Client: The target is a GH25 family lysozyme from Clostridium: MRGIDISMHNGNINFDSVKNAGYDVVIIKATEGVQYVDPFLGQHYNGAKAAGLNIGFYHFMSEKTDPSQQAVDFWNSIKDKQFNVMPCLDIETNSWGRSSNQITDRCLEFLNKFKALSGLSCM

The starting nanobody is: DVQLQESGGGSVQAGGSLTLSCTASGLIVSRTVMGWYRQAPGKERELIATIVPNGSIAYKDSVQGRFIITRDNTGDNTKSTVTLQMNRLKPEDTAVYYCNTYDRREEEQTWGQGTRVTVSS

A model of the two together, with the target as the first chain:
């Protein structure tokens, strides 16, 4: 099963072309930090759904804001959408110089809160 | 810090047009998303139109084809003006309109003061 991650960085996407290139799954950015929904979430979801692709969502972890609030905002953005791929937490930066334990604790806080809200695991 | 100056807005009859403008300074143009949100009385704030640094544009379905967002950047990568041309306005478009910038690197949103648009039937 081949997948791609997409977000506002990709702009408008021809999802029939994605499917024809041999991708089965799209992982769509929903949110980052608190109070920010990816401005292309709606278009990407509708396009991927219309093309019949398997759909997942990801959240980009902010170093600045509360992990539990980030989980709330992530779940709220996807709870009314249809998806069949496990939701993902994306952690790409450490500009604040946190230790491995501090990063792990923030991830666990996010993951535990997401599970409590949704009943779903997040990877 | 990003500074925003909004202009435009006002009252118009249904079917009319208005143009909103937002000039942002103190930003990094090449990594800053700009857009317009609106909030009607008693409603949640909603994204109307966005333009990302690579030129890609997204519109809310209900304004697609009626609203046009454009962005004019300065050559020094620190200032940008975003314009929202609103055509064929409907009473449902009545709201306070907010310019928004988002710098992903700094994880900072900046909001304009809000510009009231009233569309009478």
């Amino acid at each position: 099963m081949r997948g791609i991650d997409i977000s506002m960085h990709n702009g408008n996407i021809n999802f029939d072309s994605v499917k024809n290139a041999g991708y089965d799954v799209v992982i769509i950015k929903a949110t980052e930090g608190v109070q920010y929904v990816d401005p292309f979430l709606g278009q990407h979801y509708n396009g991927a759904k219309a093309a019949g692709l398997n759909i997942g969502f990801y959240h980009f972890m902010s170093e600045k804001t509360d992990p539990s609030q980030q989980a709330v905002d992530f779940w709220n953005s996807i709870k009314d959408k249809q998806f069949n791929v496990m939701p993902c937490l994306d952690i790409e930066t450490n500009s604040w110089g946190r230790s491995s334990n501090q990063i792990t604790d923030r991830c666990l806080e996010f993951l535990n809160k997401f599970k409590a809200l949704s009943g779903l695991s997040c990877m | 810090d990003v500074q925003l100056q909004e202009s435009g807005g006002g009252s118009v009859q249904a079917g009319g047009s208005l143009t909103l403008s937002c000039t942002a300074s103190g930003l990094i143009v090449s990594r800053t998303v700009m857009g317009w949100y609106r909030q009607a009385p008693g409603k949640e704030r909603e994204l109307i139109a966005t333009i990302v640094p690579n030129g890609s544009i997204a519109y809310k379905d209900s304004v697609q084809g009626r609203f046009i967002i454009t962005r004019d950047n300065t050559g020094d990568n620190t200032k940008s003006t975003v314009t929202l041309q609103m055509n064929r306005l409907k009473p449902e478009d009545t709201a306070v309109y907010y310019c928004n910038t988002y710098d992903r690197r700094e994880e900072e949103q900046t909001w304009g003061q809000g510009t009231r648009v009233t569309v009478s039937s």

Consultant: Every structure and outcome here is a computational prediction, with nothing measured experimentally.

Client: Numbering each chain sequentially, what does Ala58Pro in the nanobody's CDR2 do?

Consultant: It ranks far worse than the starting design, our reference. Ala58 rests against the target's Phe40, and the variant has no reliable binding pose. Proline restricts the backbone, which this version of the loop may not accommodate.

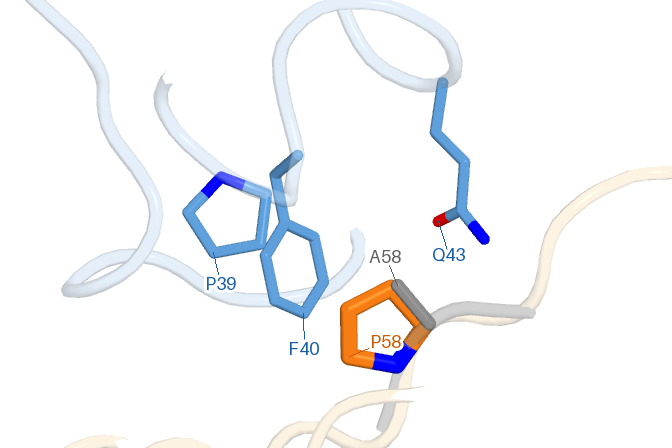
Ala58Pro near target Pro39, Phe40 and Gln43, with the old side chain gray, the new one orange and target residues blue. The close-ups each come from a single predicted structure, whose polar contacts are dashed; the discussion ignores those that don't recur across predictions.

Client: What about Arg31Tyr in CDR1, with Ser56Leu and Ala58Gly in CDR2?

Consultant: Computed binding drops sharply. Arg31 has no stable contact, but Ser56 and Ala58 both touch the target's Phe40. Leucine adds bulk and glycine removes a methyl group, either of which might spoil that fit, though the pose is too uncertain to tell.

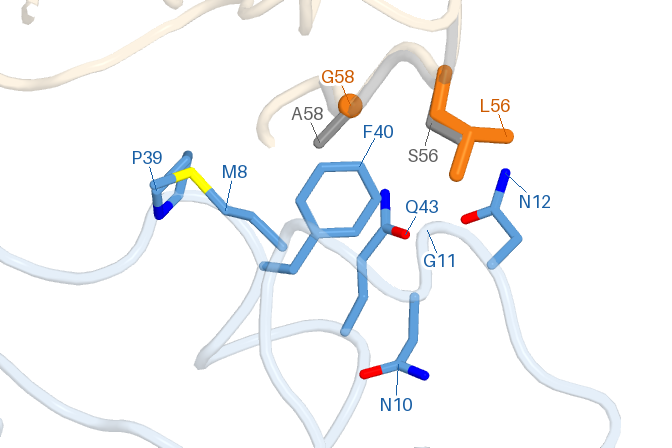
Ala58Gly and Ser56Leu near target Gly11, Pro39 and Phe40.

Client: And Ser56Gly and Tyr59Leu, with Glu107Asp in CDR3?

Consultant: These are predicted to weaken binding greatly, leaving no dependable pose. Glu107 hydrogen-bonds to the target's Ser62 and lies against its Lys64, and the shorter aspartate may not reach. Glycine also removes the side chain that meets target Phe40, while Tyr59 has no lasting contact to lose.

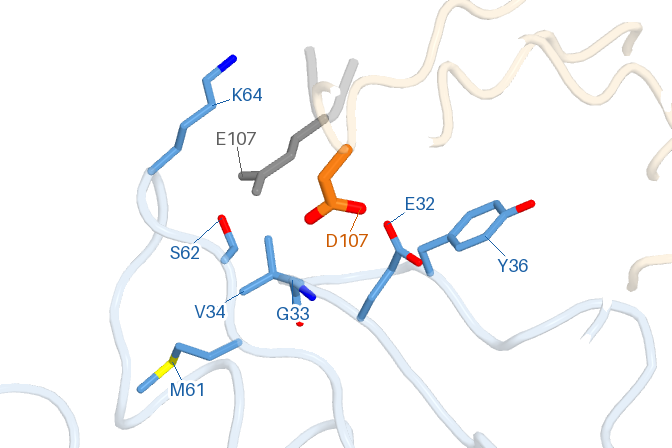
Glu107Asp near target Glu32, Ser62 and Lys64.

Client: How do Tyr102Arg and Glu107Met fare in CDR3?

Consultant: Far worse than the reference, with no convincing pose. Tyr102 hydrogen-bonds to the target's Glu32 and nestles against its Tyr36. Arginine could pair with that acid but lacks the ring, and methionine is a poor hydrogen-bond partner for target Ser62.

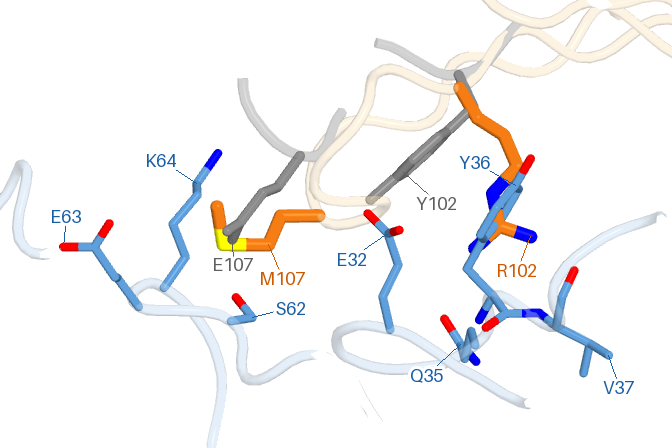
Tyr102Arg and Glu107Met near target Glu32, Tyr36, Ser62 and Lys64.

Client: What happens with Ser56Asn and Arg104Glu?

Consultant: The pair is expected to enhance affinity and becomes the reference. Asn56 trades serine's contact with target Phe40 for hydrogen bonds to the target backbone at Met8 and His9, and touches Gly11. In CDR3, Arg104 has a salt bridge to target Glu32 but sits near the positive Lys29. Glu104 instead meets target Met8 and hydrogen-bonds to His9.

The new hydrogen bonds plausibly outweigh the lost salt bridge, even with the binder's Glu104 and Glu107 now near the negative Glu32. Neither substitution can be credited alone.

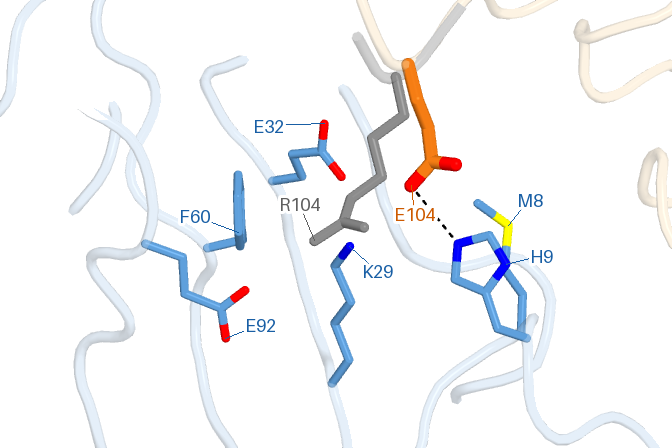
Arg104Glu near target Met8, His9, Lys29 and Glu32.

Client: What does Tyr102Pro do by itself?

Consultant: It is predicted to diminish binding severely, and no trustworthy pose remains. Proline offers neither the hydroxyl for target Glu32 nor the aromatic ring for target Tyr36. That suggests these contacts matter, although proline could also distort CDR3.

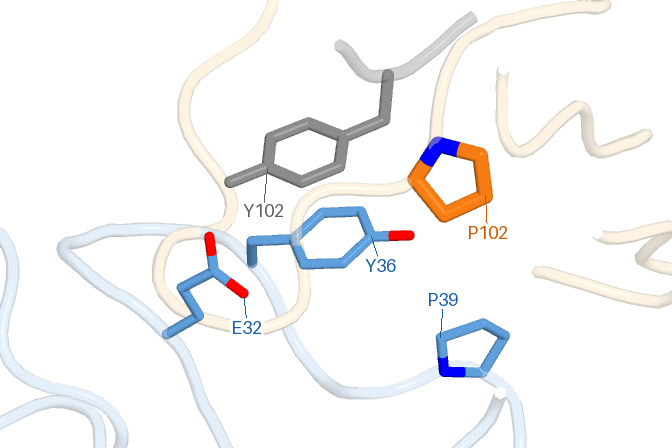
Tyr102Pro near target Glu32, Tyr36 and Pro39.

Client: How about Val52Ala, Ala58Val and Glu106Tyr?

Consultant: They rank much worse, and the binder's placement becomes uncertain. Alanine trims the CDR2 side chain that covers target Met8, while valine adds a branch beside target Phe40. Glu106, in CDR3, bonds to target Lys64 through its backbone, which tyrosine could in principle still do.

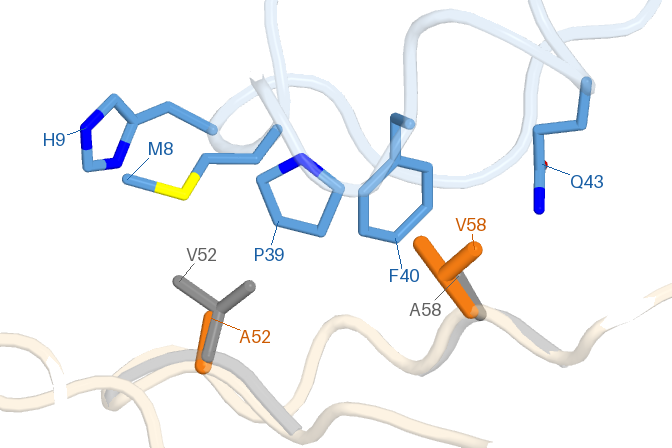
Ala58Val and Val52Ala near target Met8, His9 and Phe40.

Client: And Met34Leu in CDR1?

Consultant: Computed binding goes up, making this the reference. Neither side chain holds a contact with the target, so the effect is probably indirect, perhaps through the nanobody's core. Elsewhere, the binder's Thr50 gains contact with target Met8, Asn56 with Asn10, and Lys60 with Phe40. The binder's Glu104 also ends up clear of target Glu32.

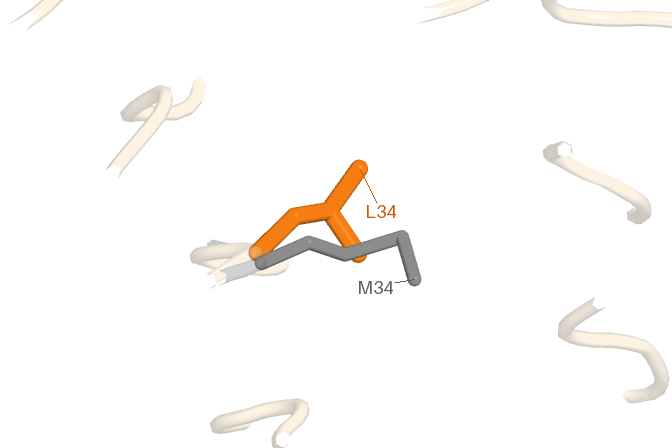
Met34Leu, with no target residue close enough to be drawn.

Client: What comes of Ile57Val, Tyr59Trp and Glu106Leu?

Consultant: Expected affinity falls a long way. In the reference, Tyr59's backbone hydrogen-bonds to the target's Asn12 and Gln43, whereas Trp59 only grazes Gln43. Position 57 makes glancing contact either way, and Leu106 keeps the backbone bond to target Lys64.

The binder's Leu47, Thr50 and Val52 also lose contact with target Phe40, Met8 and His9, respectively. This suggests CDR2 sits less well, despite gains by the binder's Glu104 at Met8 and Gln109 at Gln35.

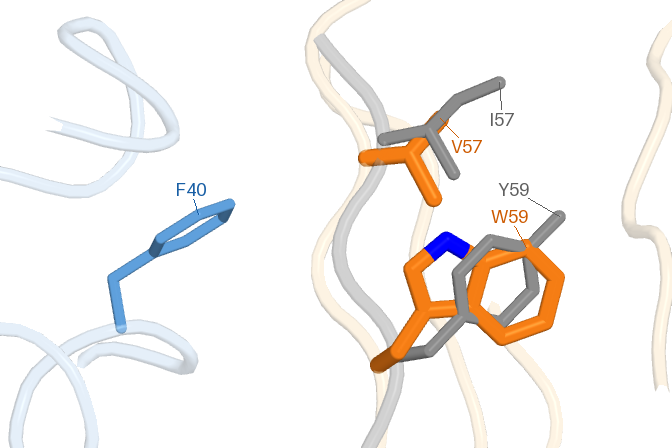
Tyr59Trp and Ile57Val near target Phe40.

Client: What about Tyr59Lys with Tyr102Pro?

Consultant: This variant ranks far below the reference and has no clear pose. Proline again removes the contacts with target Glu32 and Tyr36, which may suffice to explain it. We cannot tell whether lysine preserves the backbone bonds to target Asn12 and Gln43.

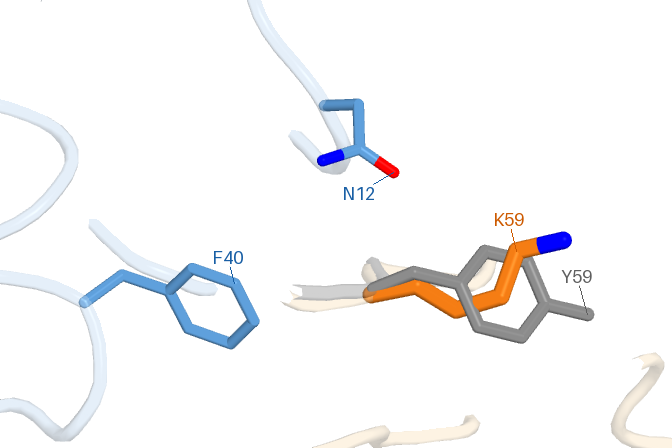
Tyr59Lys near target Asn12 and Phe40.

Client: And Tyr102Glu, Glu104Asp and Glu107Trp, all in CDR3?

Consultant: A large loss of binding is predicted, with no settled pose. Glutamate at 102 would put a negative charge against target Glu32, where tyrosine makes a hydrogen bond. Asp104 may fall short of target His9. Trp107 removes a charge near Glu32, but its bulky ring may forfeit the bond to target Ser62.

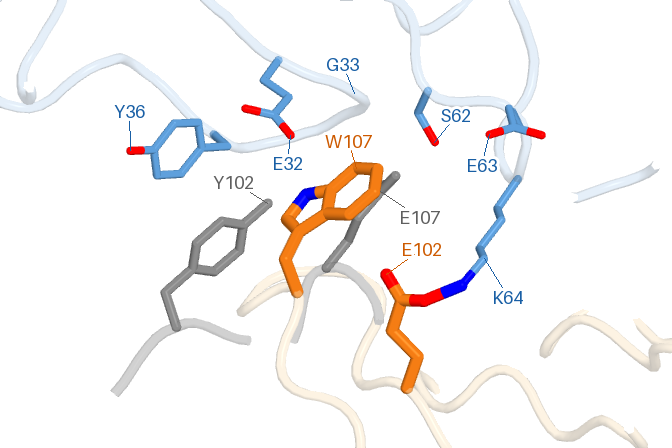
Glu107Trp and Tyr102Glu near target Glu32, Tyr36 and Ser62.

Client: How does a step with Leu34Met, Asn56Phe and Glu104Arg compare?

Consultant: Computed binding goes down steeply. Phe56 spreads over the target's His9, Asn10, Gly11 and Phe40, but loses asparagine's hydrogen bond to the His9 backbone, and the binder's Asn54 loses its own. Arg104 bonds to target His9 and regains the Glu32 salt bridge, along with the unfavorable closeness to Lys29. Met34 still has no stable contact.

Broader contact apparently cannot replace those backbone bonds, though the two reversions may share the blame.

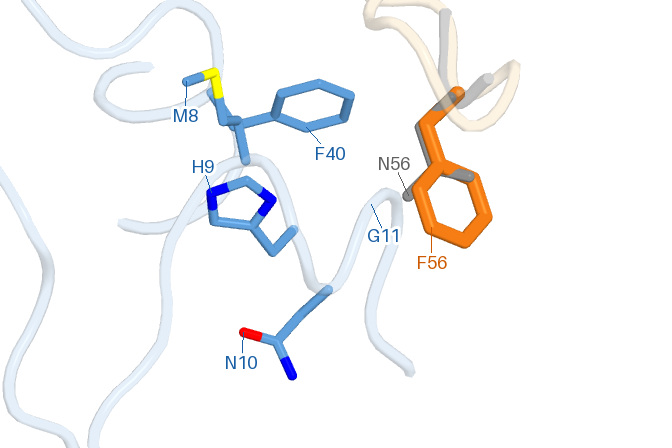
Asn56Phe near target His9, Asn10, Gly11 and Phe40.

Client: What do Val52Ala and Asn56Asp do?

Consultant: They are expected to reduce affinity greatly, and the pose is unreliable. Alanine offers less surface to the target's Met8 and His9. Aspartate matches asparagine's shape but adds charge and cannot donate a hydrogen bond, which may matter beside the target's His9 backbone.

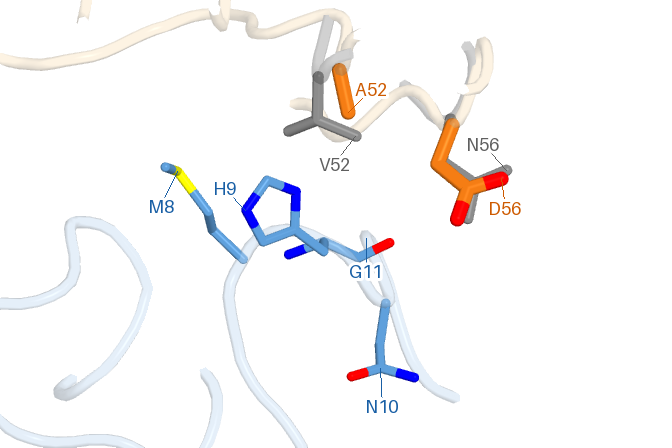
Asn56Asp and Val52Ala near target Met8, His9 and Asn10.

Client: What about Ile28Thr, Thr50Ile and Ala58Pro?

Consultant: Together they are predicted to strengthen binding, and they become the reference. Position 28, in CDR1, has no steady contact before or after. Ile50 keeps threonine's contacts with target Met8 and Phe40, with a more hydrophobic side chain that plausibly suits both. Pro58 retains alanine's contacts with target Gly11 and Phe40 and adds Asn12.

Meanwhile, the binder's Asn56 shifts from target Asn10 to Gly11, Val52 leaves Met8, and Lys60 loses a bond to the Pro39 backbone. Ala58Pro alone ranks far worse in the starting design, so its effect may depend on its neighbors, or the other substitutions may carry this gain.

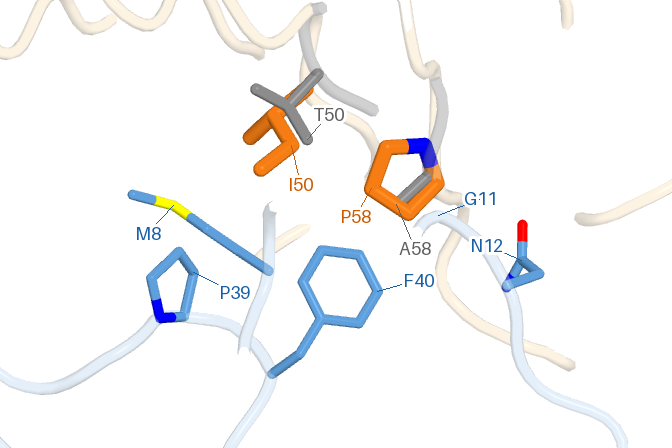
Ala58Pro and Thr50Ile near target Met8, Gly11, Asn12 and Phe40.

Client: And Tyr102His, Glu104Arg and Gln109Ile?

Consultant: That combination ranks far worse. His102 hydrogen-bonds to target Glu32 and Tyr36, and Ile109 keeps glutamine's contact with Tyr36, so neither shows an obvious defect. Arg104 gives up the bond to target His9, reaching Phe60 and forming a salt bridge with Glu92, but again approaches Lys29.

Despite some new contacts elsewhere, the binder's Asn54 loses its bond to target His9, Asn56 its contact with Gly11, and Tyr59 its bond to Gln43. The CDR3 changes may therefore unsettle CDR2.

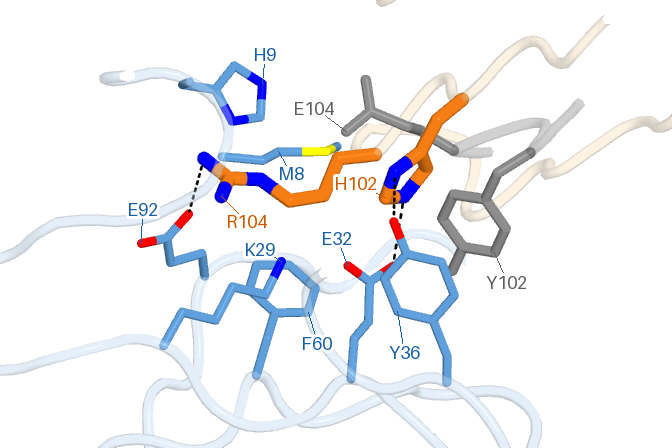
Glu104Arg and Tyr102His near target His9, Lys29, Glu32, Tyr36 and Glu92.

Client: Which design is best overall?

Consultant: The one carrying Ile28Thr, Met34Leu, Thr50Ile, Ser56Asn, Ala58Pro and Arg104Glu. It ranks far better than the start, and its interface is predicted with confidence.

Its sequence is: DVQLQESGGGSVQAGGSLTLSCTASGLTVSRTVLGWYRQAPGKERELIAIIVPNGNIPYKDSVQGRFIITRDNTGDNTKSTVTLQMNRLKPEDTAVYYCNTYDEREEEQTWGQGTRVTVSS

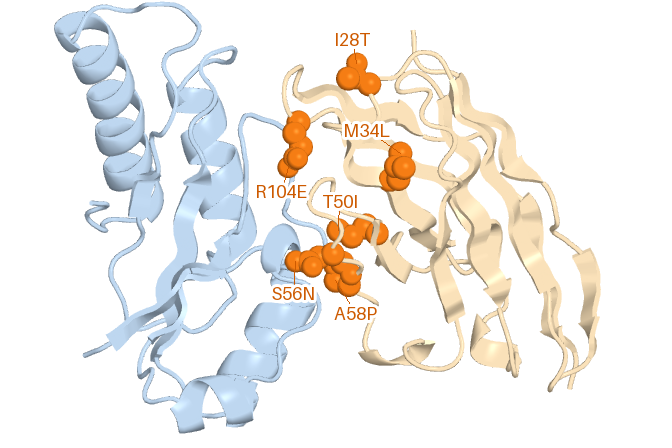
The final complex, with the target pale blue, the binder pale orange and the side chains that differ from the start as orange spheres.

Client: So what does this target want from a binder?

Consultant: The predictions favor hydrophobic cover for the target's Met8, Pro39 and Phe40, supplied by the binder's Val33, Leu47, Ile50 and Pro58, with Val52 against target His9. They also favor hydrogen bonds around His9, from the neutral amides of Asn54 and Asn56 to its backbone and from Glu104. The binder's Tyr59 backbone holds target Asn12 and Gln43, with Asp61 also engaging Gln43.

In CDR3, they favor Tyr102, with a hydroxyl for target Glu32 and a ring for Tyr36, which the binder's Gln109 also touches. Glu107 reaches target Ser62, and the Glu106 backbone holds target Lys64. Leucine is preferred to methionine at binder position 34, away from the contact surface.

Avoid proline at 102 and, more tentatively because the evidence comes from combined substitutions, shrinking Val52, replacing Tyr59, putting a bulky or charged side chain at 56, or placing arginine at 104 near the target's Lys29.